Client: The target is the bacterial 23S rRNA (guanosine-2'-O-)-methyltransferase RlmB, with this sequence: MIRERKSKKERRAERDQAMLRYTKQRQRNLLAKSGVHEFIVVLDHMKAGFNVAKIFRSAEAFGAHEVHLVNIGPFDPAPGKGAFKKVPARFFDNFDQSYRELTKRGYQIVKLEGGCKRLLTNFRMDSKIAFVLGHEEWGHSFKEEDYPEILSVSIPQFGQVESLNVSVAASIVMYEYVRQHQGPV

The starting minibinder is: NDDDDDDDDLSDDEFLDSIQQKAIDRAVEMIKSGSDKEEIRILLERAIQTFTNPEFLKIAKYYLKNL

Consultant: Every structure and binding effect here is computed, so however plausible, none is a measurement.

Client: What does D4E do in the binder's N-terminal loop?

Consultant: D4 makes no lasting contact with the target, and predicted binding is about the same after the substitution. E4 finds no partner either, although binder D5 gains a salt bridge to target R28. We keep the starting design.

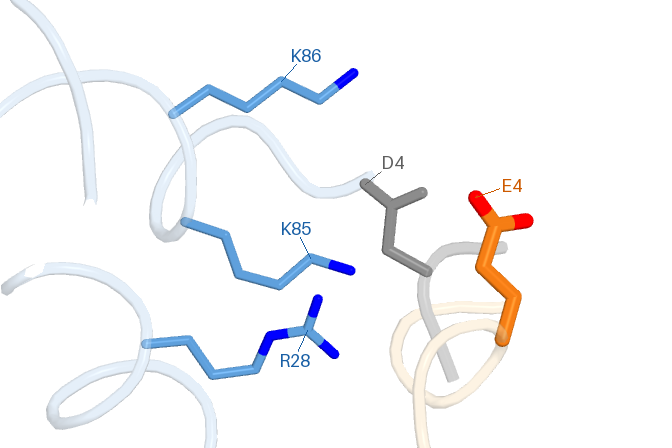
D4E near target R28, K85 and K86, with the old side chain gray, the new one orange and target residues blue. Throughout, dashed lines are the polar contacts of just the one model drawn; the description keeps to bonds found in a majority of the models.

Client: How about E38D, in helix 2?

Consultant: E38 only grazes target K104 and R105. Shortening it is predicted to be harmless. D38 keeps the charge and still brushes K104, so there was probably little to lose. It is not carried forward.

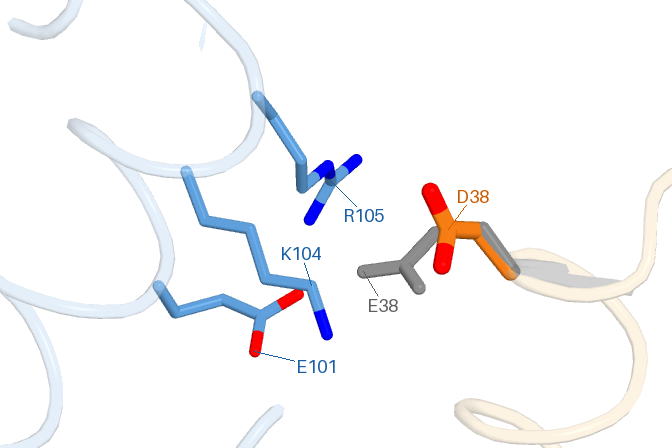
E38D with target E101, K104 and R105.

Client: What if R41Q removes a positive charge from that helix?

Consultant: R41 forms a salt bridge with target E101 but also lies near the positive R90 and K104. The candidate is predicted to bind about as well as the start. Q41 has no consistent partner, so the lost attraction and the relieved repulsion may cancel. R41 stays.

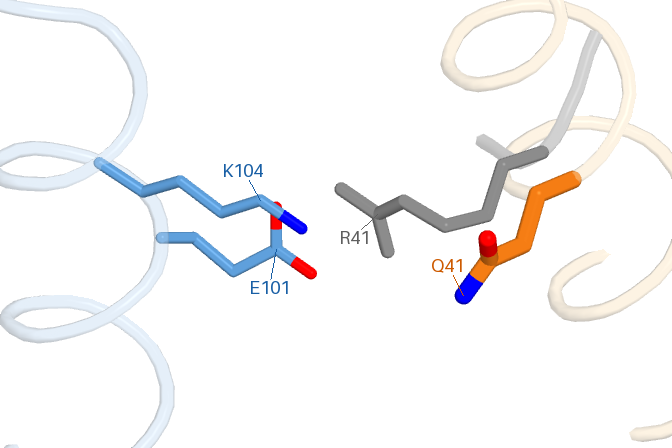
R41Q beside target E101 and K104.

Client: And T50E, toward the end of helix 2?

Consultant: T50 rests against target R26, Q27 and L30, with a backbone hydrogen bond to Q27. With glutamate there, predicted binding is stronger. E50 keeps that bond, still lies against R26 and L30, and adds a salt bridge to R26. Elsewhere, binder I19 reaches L30, while D12 loses its hold on target L20 and K24. The likely benefit is a long acidic side chain pairing with an arginine that threonine merely touched. This becomes the best design so far.

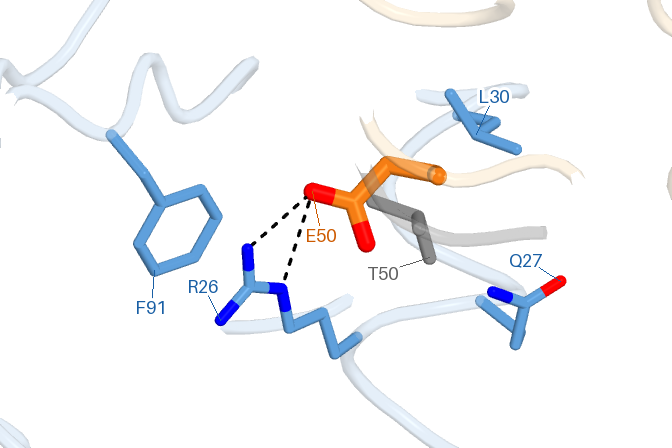
T50E among target R26, Q27, L30 and F91.

Client: With E50 in place, what about Q20E in helix 1?

Consultant: Q20 makes only glancing contact with target Q27 in this design. The substitution is expected to leave affinity much as it is. E20 engages nothing consistently, and unlike E50 it gains no positive partner, which may explain the difference. We retain Q20.

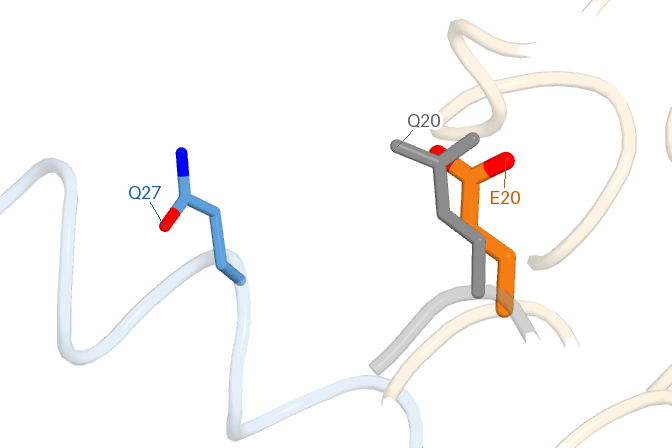
Q20E next to target Q27.

Client: What happens with L16F, a turn earlier?

Consultant: L16 leans on target Q27 in the best design so far. The phenylalanine version is a better predicted binder. F16 spreads across T23, K24 and Q27, binder D12 regains its L20 contact and K24 salt bridge, and Q20 hydrogen-bonds to Q27. The broad ring probably covers more of the target helix, since even polar side chains offer nonpolar carbons to rest on. T50E/L16F is now the best design so far.

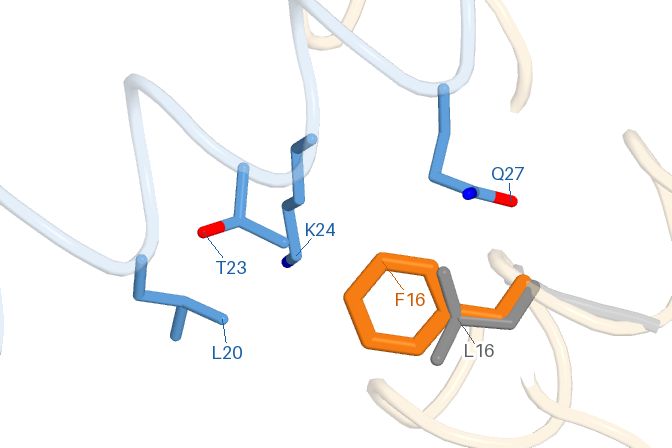
L16F with target L20, T23, K24 and Q27.

Client: How does E38D behave in this new background?

Consultant: E38 now sits against target R105. Predicted binding is again essentially unchanged. D38 only skims R105, suggesting that the closer contact adds little, and binder D4 picks up a salt bridge to target K85. E38 remains.

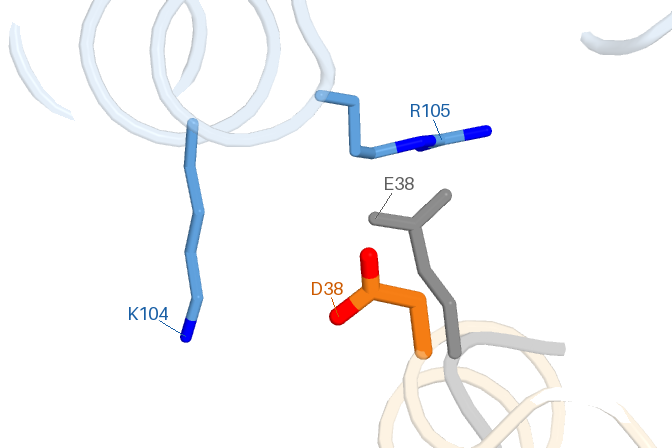
E38D near target K104 and R105.

Client: What about R46N, in helix 2?

Consultant: R46 hydrogen-bonds to target N29 and to the backbones of N29 and A89, and it nestles against L30, P88 and R90. Replacing it is predicted to be harmless. N46 trades that whole network for a hydrogen bond to R90, while binder D4 pairs with target K85. The contacts do not readily explain why so much can go. The best design so far keeps R46.

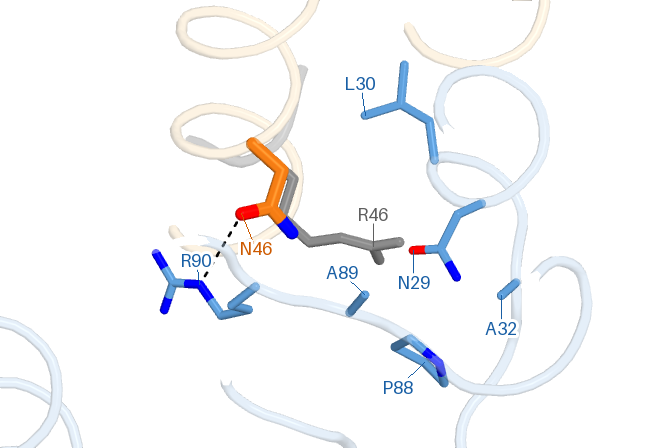
R46N with target N29, L30, A32, P88, A89 and R90.

Client: And S35A, in the loop between the helices?

Consultant: S35 does not engage the target, and the candidate is predicted to bind neither better nor worse. A35 is equally uninvolved, so the hydroxyl seems irrelevant to the interface. We stay with serine.

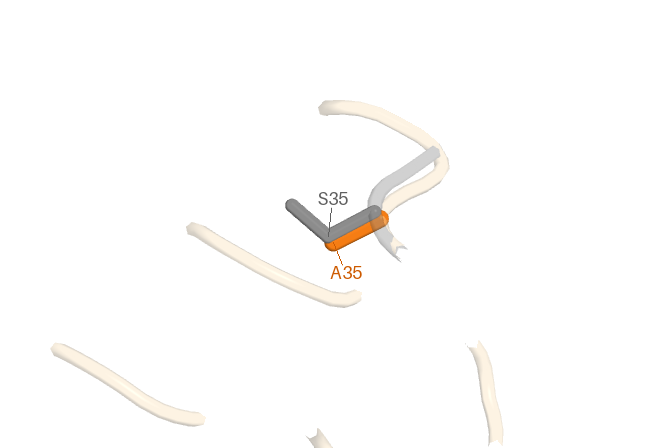
S35A, with no target residue close enough to be drawn.

Client: What does I42Y do in helix 2?

Consultant: I42 lies against target R90 and R105. This substitution is expected to reduce affinity. Y42 still touches R90 and hydrogen-bonds to the backbone of F91, but loses R105. Binder I19 also leaves target L31, E38 leaves R105, and R46 comes near the like charge of target R26. The ring may be too bulky here, shifting the binder at a cost that new hydrogen bonds cannot repay. I42 stays.

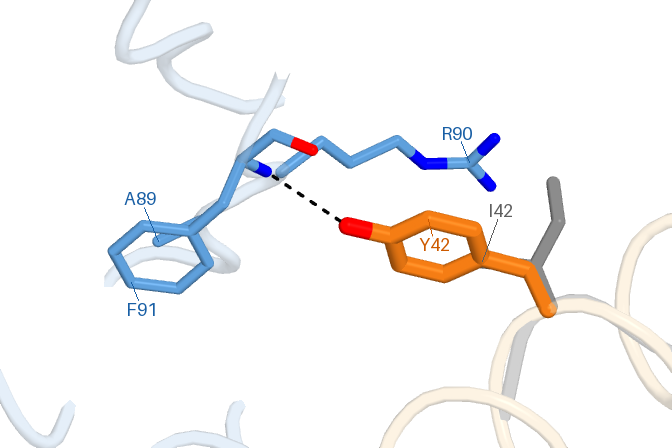
I42Y with target A89, R90 and F91, the old binder laid onto the new pose.

Client: Back in the N-terminal loop, what about D5A?

Consultant: D5 has no stable partner in the best design so far. Predicted binding hardly moves without its charge. A5 makes no lasting contact either, so this acid looks dispensable, but the substitution is not adopted.

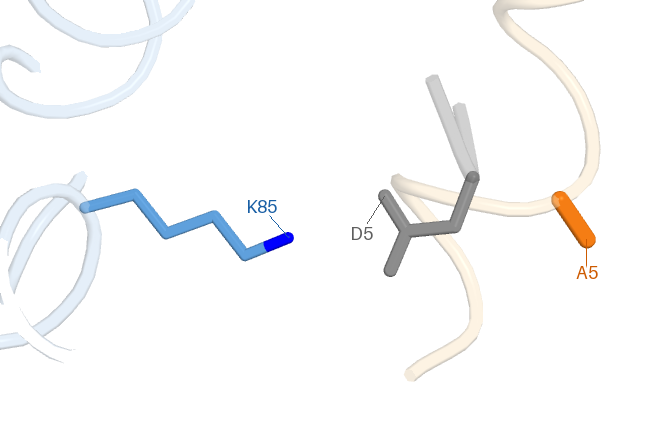
D5A near target K85.

Client: How does E14Q fare, in helix 1?

Consultant: E14 stays clear of the target, and neutralizing it is predicted to be harmless. Q14 is just as remote, which probably explains the lack of effect. We keep E14.

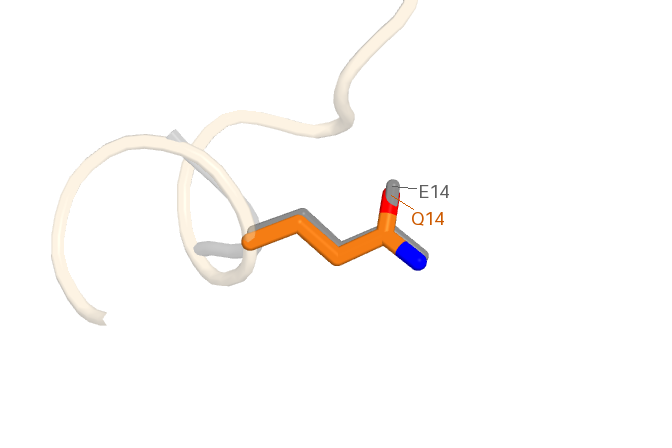
E14Q, with no target residue near enough to show.

Client: And K22R, farther along that helix?

Consultant: K22 rests on target L31. The arginine candidate is an equally good predicted binder, or nearly so. R22 rests on the same leucine, presumably through a similar hydrocarbon stem. K22 is retained.

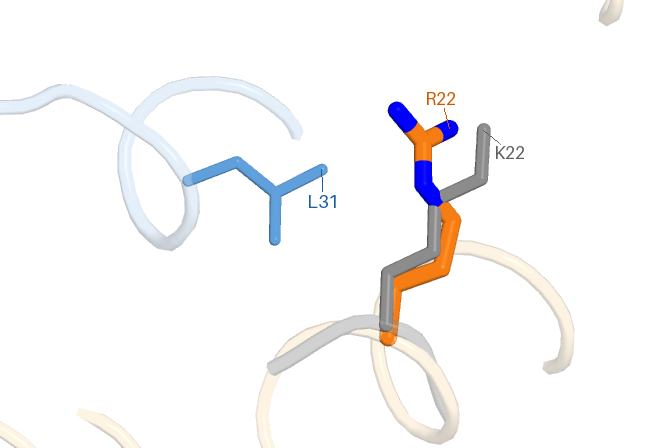
K22R beside target L31.

Client: What if position 42 takes a smaller residue, with I42T?

Consultant: The isoleucine being replaced contacts target R90 and R105. Affinity is expected to stay about level. T42 only brushes R90, E101 and R105, so a snug fit seems unnecessary. That supports the inference that tyrosine's trouble is its bulk more than the loss of isoleucine's contacts. We continue with I42.

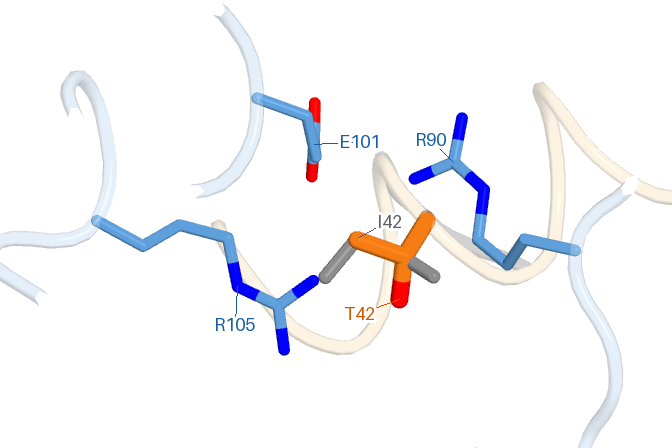
I42T with target R90, E101 and R105.

Client: What about K22M?

Consultant: This replaces the lysine lying on target L31, and predicted binding is much the same. M22 keeps that contact. Lysine, arginine and methionine all have long, flexible stems, which probably matter more to L31 than a charged tip. The best design so far is unchanged.

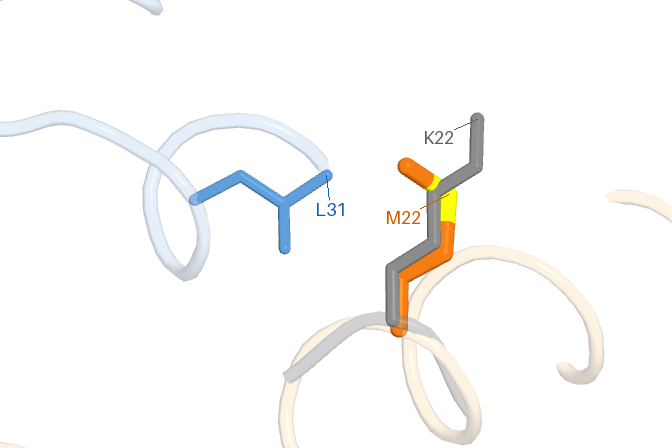
K22M against target L31.

Client: And its neighbor in helix 1, with A23L?

Consultant: A23 just reaches target L31. The larger residue is predicted to be harmless, with no clear benefit. L23 meets both L30 and L31, but binder D12 loses contact with target L20, and E50 no longer lies closely against target R26. Those losses may offset the added hydrophobic contact. A23 stays.

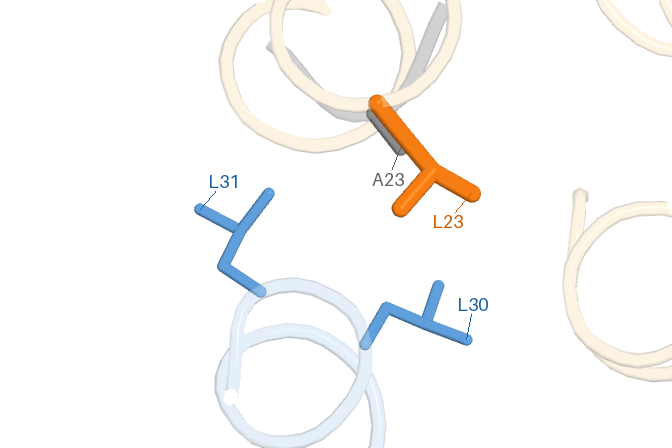
A23L with target L30 and L31.

Client: Which design comes out best overall?

Consultant: The one carrying T50E/L16F, which is predicted to bind far better than the start and has a confidently modelled interface. Its sequence is: NDDDDDDDDLSDDEFFDSIQQKAIDRAVEMIKSGSDKEEIRILLERAIQEFTNPEFLKIAKYYLKNL

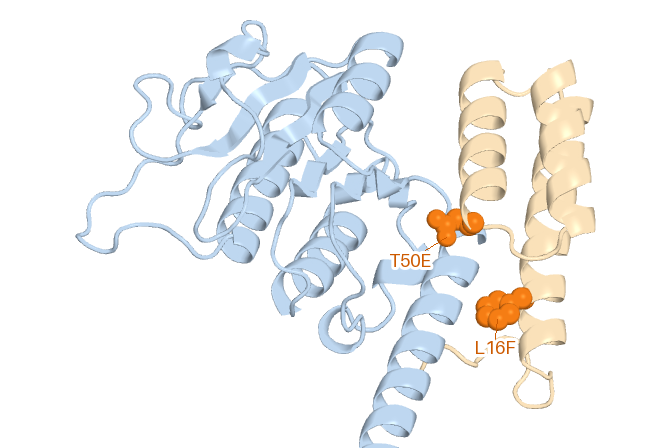
The whole final complex, with the target pale blue, the binder pale orange and the side chains that differ from the start as orange spheres.

Client: So what does this target want from a binder?

Consultant: The predictions favor broad nonpolar coverage of the target helix from L20 to L31, with acids placed to meet its positive side chains. The clearest preferences are an aromatic ring at binder position 16, across target T23, K24 and Q27, and a glutamate at 50, paired with target R26.

Around them, the hydrophobic F15, I19 and F51 cover target K24, Q27, R28, L30 and L31, while D6 and D12 pair with R28 and K24. Binder R26 hydrogen-bonds to the backbone at L31 and A32. On the target's strand, binder E45 pairs with R90 and Q49 bonds to the backbone of F91. These positions were never varied, so their importance is inferred from contacts alone.

Position 22 accepts long side chains, charged or not, and 23 takes alanine or leucine. Position 42 does best with a compact residue such as isoleucine or threonine, and tyrosine is the one to avoid. The predictions give little reason to tune positions 4, 5, 14, 35 or 38, or to add an acid without a positive partner, as at 20. Nor do they simply reward more contacts, since R46 can give up its network with little change in predicted binding.